# Editing a minibinder against a Streptomyces MarR regulator

The target was a MarR family transcriptional regulator from Streptomyces.

Target sequence: MPHSPDAPLDRLVKAVTSLSYALGRSRVHEELTASVGVTVERPEIALLRVLYASPEPLRVTDLAARLLVRSPHVTRQVARLEAAGLVRRVPDALDHRTHLLSTTAHGRQVVDRIDQGMRDSFRATLDDMTDRQLADAAEVMERLAADAAARHEEPHPAPPPTRGGG

Starting binder sequence: SSSSSVLRILFLIFIFLGNKKLSRMREAIDNMDEDVSEEEREAAEDAYDDARIEFEAQVELFERLLQ

In silico complex, binder last:
Amino acid sequence: MPHSPDAPLDRLVKAVTSLSYALGRSRVHEELTASVGVTVERPEIALLRVLYASPEPLRVTDLAARLLVRSPHVTRQVARLEAAGLVRRVPDALDHRTHLLSTTAHGRQVVDRIDQGMRDSFRATLDDMTDRQLADAAEVMERLAADAAARHEEPHPAPPPTRGGG
Amino acid sequence: SSSSSVLRILFLIFIFLGNKKLSRMREAIDNMDEDVSEEEREAAEDAYDDARIEFEAQVELFERLLQ
Repeated sequence: MPHSPDAPLDRLVKAVTSLSYALGRSRVHEELTASVGVTVERPEIALLRVLYASPEPLRVTDLAARLLVRSPHVTRQVARLEAAGLVRRVPDALDHRTHLLSTTAHGRQVVDRIDQGMRDSFRATLDDMTDRQLADAAEVMERLAADAAARHEEPHPAPPPTRGGG
Repeated sequence: SSSSSVLRILFLIFIFLGNKKLSRMREAIDNMDEDVSEEEREAAEDAYDDARIEFEAQVELFERLLQ
């Protein structure tokens, strides 16, 4: 029967779909943020991570442009992160009408704790797999992900720039 | 290492599925009925921006884990 030779493929497709769903609902992230006592919401933690990854302080407008999101939205998220003590604003020495954003020591500690927890979780989940199992899975996923890597490097359909609607 | 290879694969899957989610959200906003209030439209735009920021944060997380 044609479906019998396709059973491993069908199983793989279902597994990828289930993984996408599980990652979108990840309780691990919520458990990690609770363990460090952070009260800001998931989108604010995400913004904190982007700032943490930046090698230099950023203006709100530069950050919004890099993320392809509306500046007033980022401004509101930064205000919540600042109120939580995770981010600070400093005047730009070259343009006193603008502010640069950077993480605080507490903000960096939060990201570091979350990163370590995620790393530990991944290691534990896969600890009992054999090298052969991991190698076979890697080859399959690399073939499936080739288009995904190409799409990451292409321009994502950008939202229209809006200043009146936003 | 085997752990690094698995993380790279998860990263690529996450990029693909994340881009699809963002595209579907943008399409839904673009197809909103004319009767939708400005407040509902703005809330949908806020949700899209949140999802885009979360996507980029997840990309950064995976890049750090792969080092």

All structures here were computed, and every statement about binding is a prediction from a modelled interface rather than a measurement.

Mutant 1. The binder received Glu54Asn and Leu65Gln, both in its second helix. Glu54 had formed a salt bridge with target Arg42 and touched Pro43 and Ala46, while Leu65 had packed against target Arg119 and Phe122. Predicted binding was reduced, so the starting sequence remained the working design. The mutant could not be placed reliably on the target. A polar amide probably suited Phe122 less well than leucine, though the shorter, uncharged Asn54 may also have contributed.

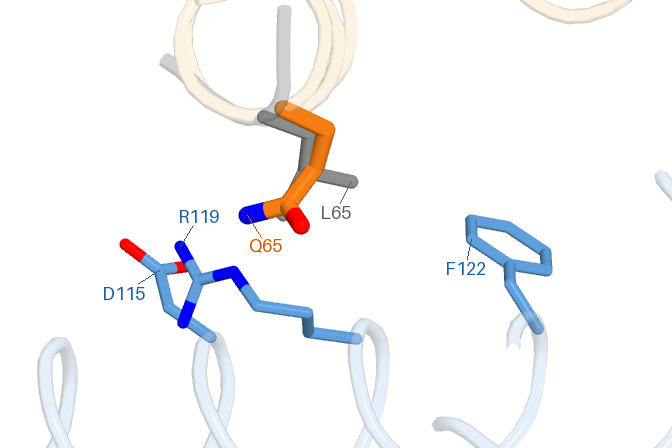
Leu65Gln is overlaid on the earlier pose near target Asp115, Arg119 and Phe122, with the old side chain gray, the new one orange and target residues blue. Throughout, dashed lines are the polar contacts of just the one model drawn; the discussion ignores those that don't recur across predictions.

Mutant 2. Ile9Gly removed a first-helix side chain that had rested on target Ala138 and Met141. The edit was predicted to stabilize the complex and entered the working design. Gly9 only grazed Met141 and Ala145, but the binder shifted: its Val6, Leu10 and Ile13 gained target Ala138, Met141 and Leu144, respectively, while contacts with target Leu126, Ser20 and Val69 were lost. Glycine usually weakens a helix, but here the room it made may have let neighboring side chains settle against the target.

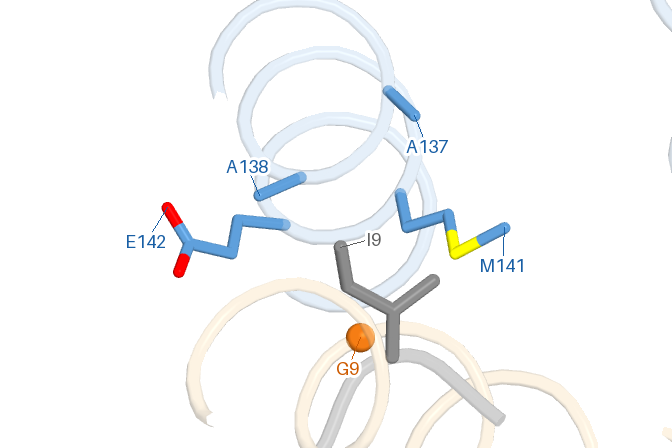
Ile9Gly is shown beside target Ala137, Ala138, Met141 and Glu142.

Mutant 3. Glu56Gln and Leu61Glu altered the second helix, where Glu56 had touched target Leu67 and Leu61 had lain against target Arg49 and Met118. The pair was predicted to destabilize the complex and was discarded. No dependable pose emerged. A carboxylate beside Met118 and near the target's acidic Asp115 was a plausible liability, although neither edit was tested alone.

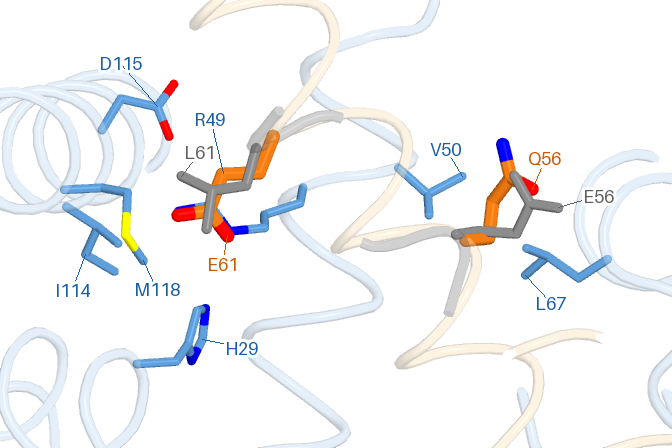
Leu61Glu and Glu56Gln are shown with target Arg49, Leu67, Asp115 and Met118.

Mutant 4. Leu22Ala was combined with Arg52His. Binder Leu22 had no persistent target contact, whereas Arg52 had hydrogen-bonded to the backbone of target Leu67 and packed on Val69. Predicted binding fell, and neither edit was kept. The binding arrangement became uncertain. Histidine may have been too short to reach the backbone as arginine had, and losing Leu22 could also have affected the binder's own fold.

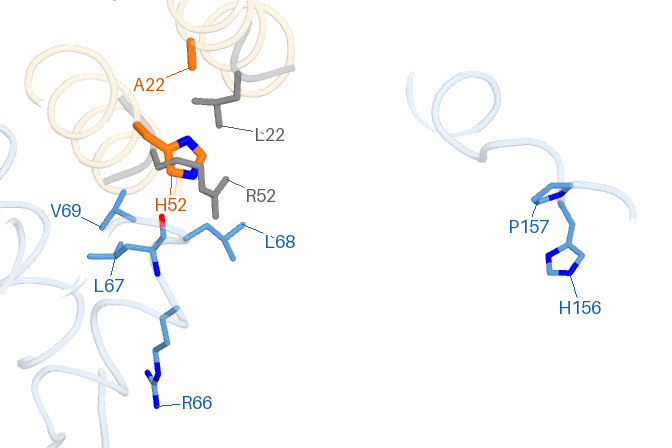
Arg52His and Leu22Ala are shown with target Leu67, Leu68 and Val69.

Mutant 5. Arg64Ile replaced a residue near the end of the second helix. The arginine had formed salt bridges with target Asp112 and Asp115, packed on Tyr52 and made a backbone hydrogen bond to Arg119. With this edit predicted binding was reduced, and Arg64 stayed. The model gave no trustworthy placement. Isoleucine cannot pair with carboxylates, so this acidic patch probably favored a long, positively charged partner.

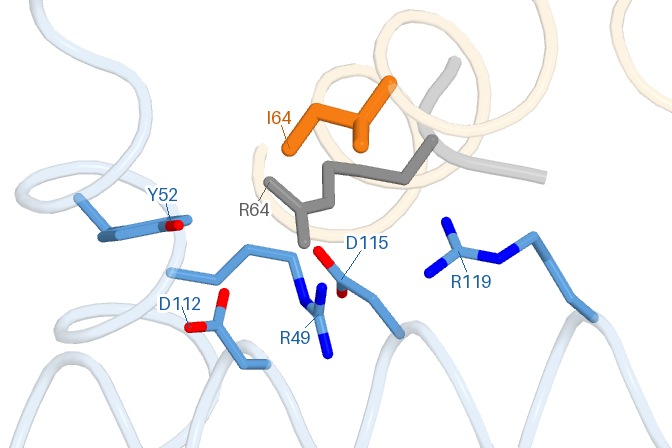
Arg64Ile is shown near target Tyr52, Asp112, Asp115 and Arg119.

Mutant 6. Ser3Phe and Glu45Tyr put an aromatic ring on each helix. Ser3 had only brushed target Leu134, and Glu45 had lain against target Arg70. Predicted binding improved, and both edits joined the working design. Phe3 packed on target Phe122, Arg123 and Leu126, while Tyr45 kept Arg70 and reached Pro160 and Arg163 in the target's tail. Binder Arg52 also gained a hydrogen bond to the target's Leu68 backbone. Covering more nonpolar surface was the likely benefit, but the share due to each ring was unknown.

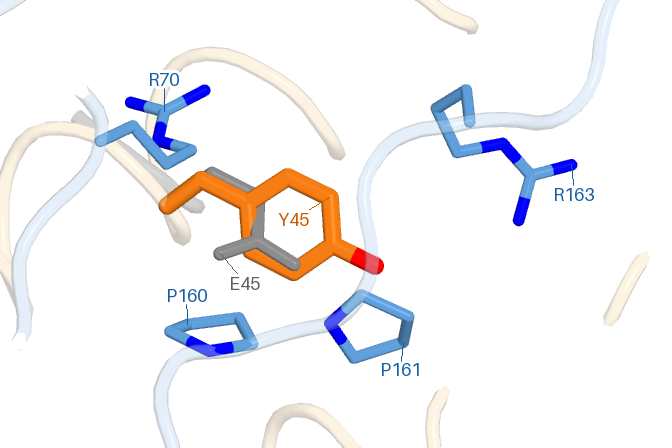
Glu45Tyr is shown with target Arg70, Pro160 and Arg163.

Mutant 7. Asp46Asn and Asp50Glu changed neighboring turns of the second helix. Asp46 had formed salt bridges with target Arg70 and Arg76 and a hydrogen bond with His73. Asp50 had hydrogen-bonded to target His73 and Gln77 and touched Pro43. These edits were predicted to destabilize the complex severely and were dropped. No clear pose remained. Although both look conservative, one removed a charge and the other lengthened a side chain, and either could have upset a closely fitted polar network.

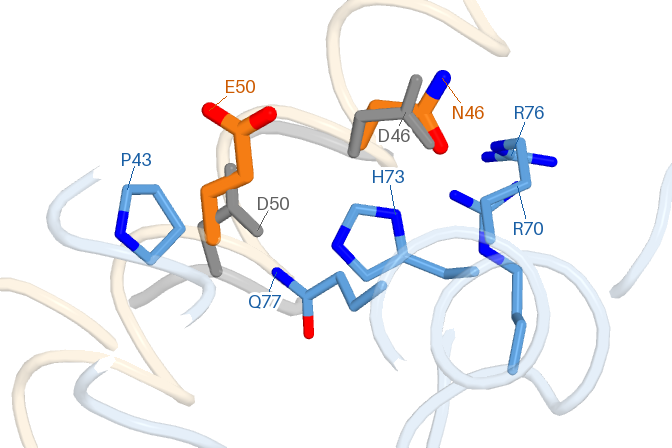
Asp46Asn and Asp50Glu are overlaid on the earlier pose beside target Arg70, His73, Arg76 and Gln77.

Mutant 8. The edits were Glu54Lys and Leu61Gln. In the working design, Glu54 had touched target Arg42, and Leu61 had packed on target Arg49 and Asp115. A large loss of binding was predicted, so both were set aside. The model could not settle on a pose. Lysine may have been repelled by Arg42, while glutamine, like glutamate before it, put a polar group where leucine had offered hydrocarbon.

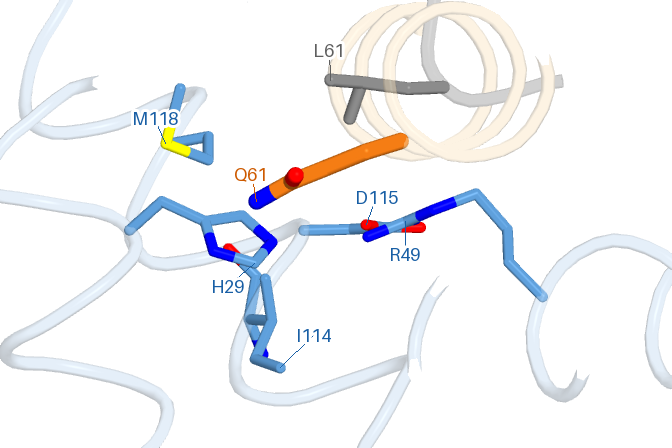
Leu61Gln is overlaid on the earlier pose near target Arg49, Asp115 and Met118.

Mutant 9. Val6Ser was paired with Tyr45Glu, which restored the original residue. Val6 had packed on target Leu134 and Ala138, and Tyr45 on target Arg70, Pro160 and Arg163. Predicted binding dropped sharply, and the working design was retained. Ser6 hydrogen-bonded to the backbone of Leu134 but lost valine's packing, and Glu45 scarcely reached Arg70. The new hydrogen bond apparently could not offset the packing lost across the two sites.

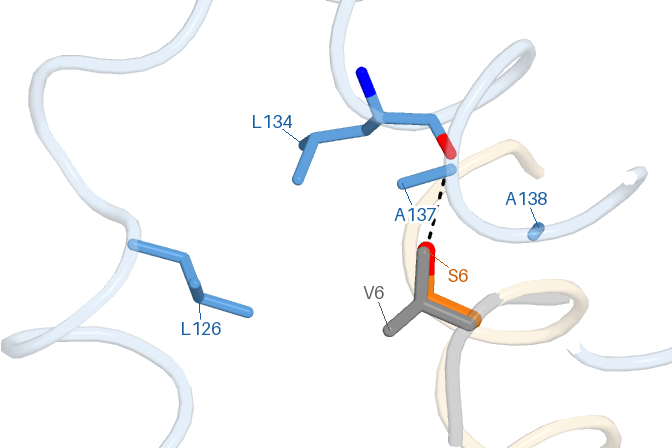
Val6Ser is shown beside target Leu126, Leu134 and Ala138.

Mutant 10. Tyr48Lys and Glu54Gln replaced residues that had touched target Pro160 and Arg42, respectively. Predicted binding was essentially unchanged, and the edits were not adopted. Lys48 lightly touched target Leu68, and Gln54 brushed target Arg42 and Ala46. Binder Arg26 lost Pro160, and Arg52 lost its contacts with Leu68. This tolerance suggested that neither those contacts nor a negative charge at position 54 was essential.

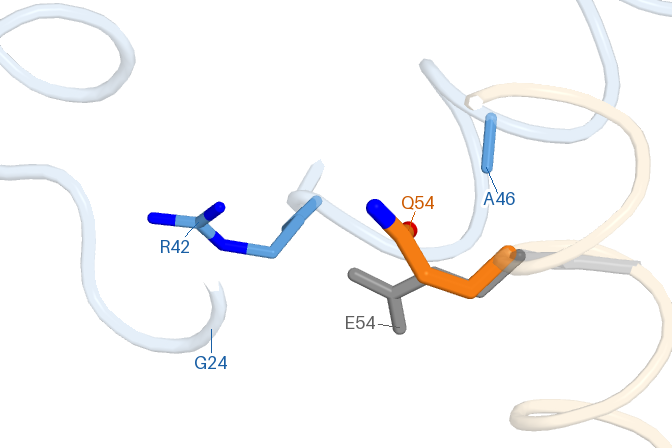
Glu54Gln is shown near target Arg42 and Ala46.

Mutant 11. Ser2Gly trimmed a residue at the binder's amino terminus that had hydrogen-bonded to the backbone of target Asp131 and touched Leu134. The predicted stability of the complex stayed about the same, and Ser2 was kept. Gly2 made only a glancing contact with Leu134. A hydrogen bond at an exposed helix end probably added little, since water could take its place.

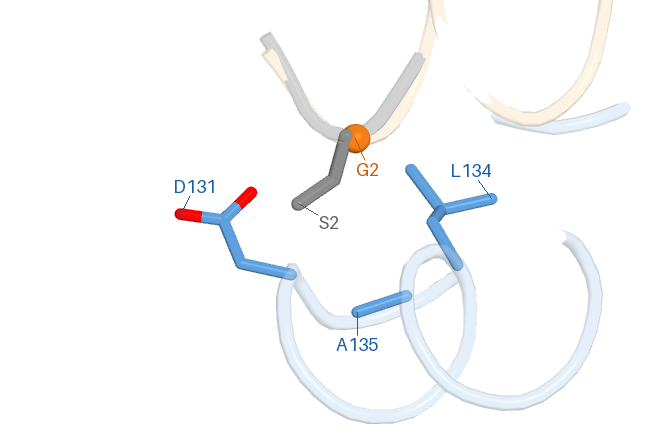
Ser2Gly is shown with target Asp131, Leu134 and Ala135.

Mutant 12. Ile13Met changed a first-helix residue that had packed on target Met141 and Leu144. There was no appreciable change in predicted binding, so Ile13 remained. Met13 kept Met141 and exchanged Leu144 for target Val16, while binder Leu10 picked up Met141. The site seemed to accept either hydrophobic shape.

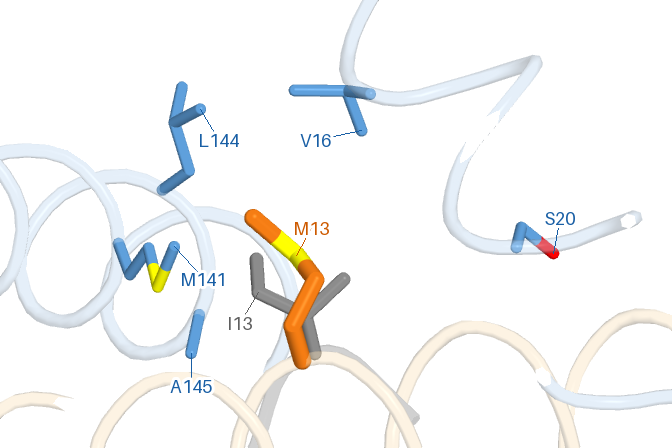
Ile13Met is shown among target Val16, Met141 and Leu144.

Mutant 13. Arg26Leu and Arg52Phe replaced arginines that had hydrogen-bonded to the target's backbone: Arg26 at Ala158 and Pro159, and Arg52 at Leu67 and Leu68. They had also packed on target Pro160 and on Leu68 and Val69, respectively. Predicted binding was greatly reduced, and the mutant was discarded. Its position on the target was unresolved. Neither new side chain could donate hydrogen bonds. Together with mutant 4, this suggested a preference for arginine at position 52, though both mutants carried a second edit.

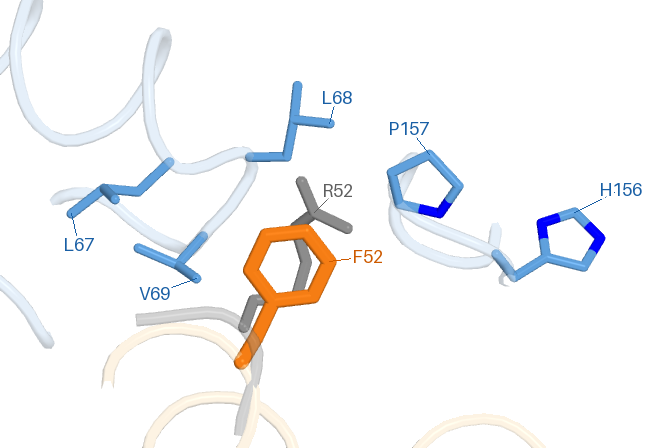
Arg52Phe is shown beside target Leu67, Leu68 and Val69.

Mutant 14. Ile13Arg and Phe14Tyr altered adjacent first-helix residues. Ile13 had contacted target Met141 and Leu144, and Phe14 had rested on target Leu23. The combination was predicted to destabilize the complex strongly and was not carried forward. No reliable pose was found. Burying a charge at a site that had accepted isoleucine and methionine was a likely cost, and tyrosine's hydroxyl may have added to it.

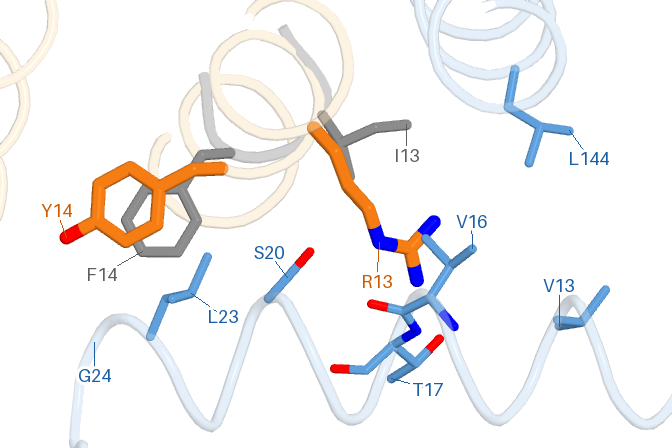
Ile13Arg and Phe14Tyr are overlaid on the earlier pose near target Val16, Ser20, Leu23 and Leu144.

Mutant 15. Gln58Gly accompanied Leu61Phe in the second helix. Gln58 had just grazed target Leu23, and Leu61 had packed on target Arg49 and Asp115. The pair was predicted to stabilize the complex, and this mutant became the working design. Phe61 kept those neighbors and added target Met118 and Phe122, while Gly58 made no lasting contact. Binder Arg64 came close to the like charge of target Arg49. The larger ring probably filled a hydrophobic recess, consistent with the losses in mutants with polar residues here, and glycine may have given it room.

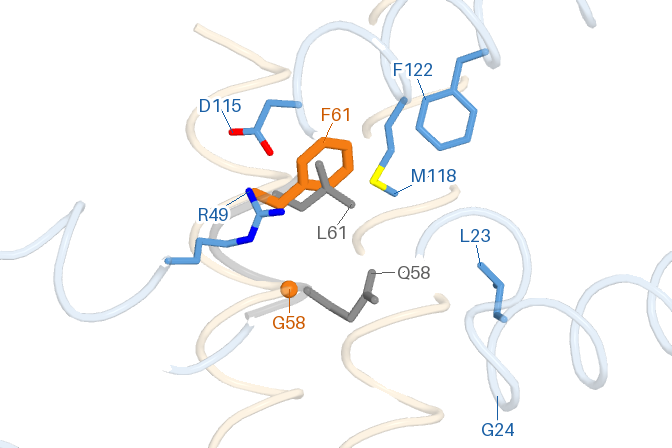
Leu61Phe and Gln58Gly are shown with target Leu23, Arg49, Asp115, Met118 and Phe122.

Mutant 16. Glu54Met and Glu60Ile removed acidic groups from the second helix. Glu54 had formed a salt bridge with target Arg42 and touched Ala46, while Glu60 had touched target Ala53. Predicted binding improved, and both edits were adopted. Met54 packed on target Arg42, Pro43 and Ala46, and Ile60 on target Arg49, Val50 and Ala53. Binder Phe61 lost Arg49, and Arg64 was no longer close to that charge. Nonpolar packing along this target helix, including the hydrocarbon stems of its arginines, apparently outweighed the lost salt bridge.

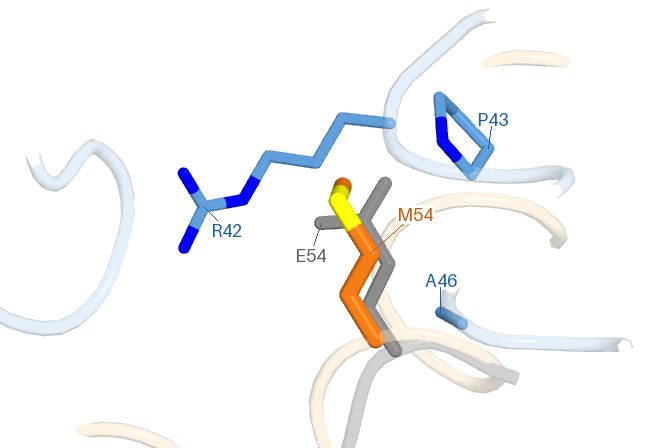
Glu54Met is shown against target Arg42, Pro43 and Ala46.

Mutant 17. Ser2Gly was combined with Lys20Ile. Binder Ser2 had touched target Leu134, and Lys20 had no regular target partner. Predicted binding held steady, leaving the working design as it was. Gly2 again only skimmed Leu134, and Ile20 stayed clear of the target. A hydrophobic residue probably offered little without a surface to pack against.

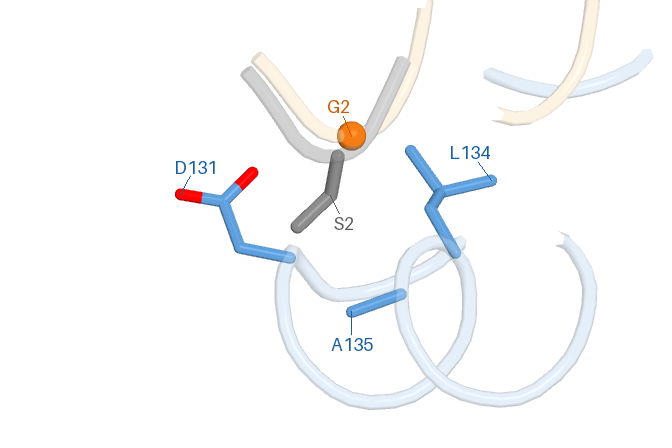
Ser2Gly is shown near target Asp131, Leu134 and Ala135.

The best design overall was mutant 16, which carried Ser3Phe, Ile9Gly, Glu45Tyr, Glu54Met, Gln58Gly, Glu60Ile and Leu61Phe. Its interface was modelled with confidence, and its predicted binding was far better than that of the starting design.

Final binder sequence: SSFSSVLRGLFLIFIFLGNKKLSRMREAIDNMDEDVSEEEREAAYDAYDDARIMFEAGVIFFERLLQ

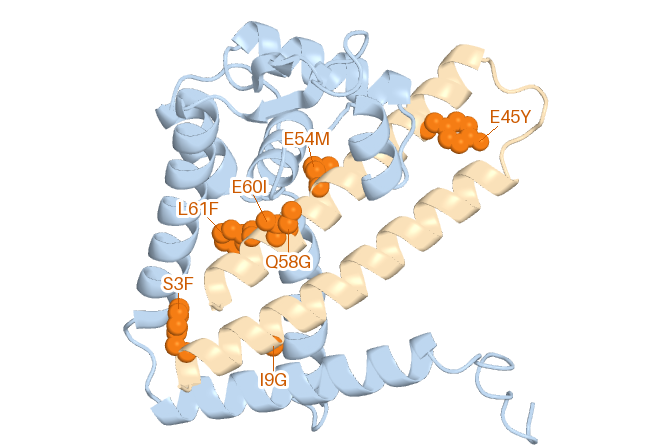
The final complex is shown with the target pale blue, the binder pale orange and the side chains that differ from the start as orange spheres.

On the binder's first helix, the predictions favored a hydrophobic face: Phe3 against target Phe122 and Leu126, Val6 against Leu134 and Ala138, Leu10 and Phe14 against Leu23, and isoleucine or methionine at position 13 against Met141. Glycine was preferred to isoleucine at position 9. On the second helix, they favored nonpolar Met54 and Ile60 along the target stretch from Arg42 to Ala53, Phe61 and Leu65 by target Phe122, and Tyr45 against target Arg70. Most of these preferences came from paired edits and were therefore tentative.

The predictions also favored keeping the binder's fitted polar contacts: Asp46 and Asp50, alongside the unedited Asp49, facing target Arg70, His73, Arg76 and Gln77; Arg52 reaching the backbone of target Leu67 and Leu68; and Arg64 pairing with target Asp112 and Asp115. They weighed against disturbing these contacts, against polar or charged replacements at binder positions 6, 13, 61 and 65, and against lysine facing target Arg42. The edits at binder positions 2 and 20 made little predicted difference.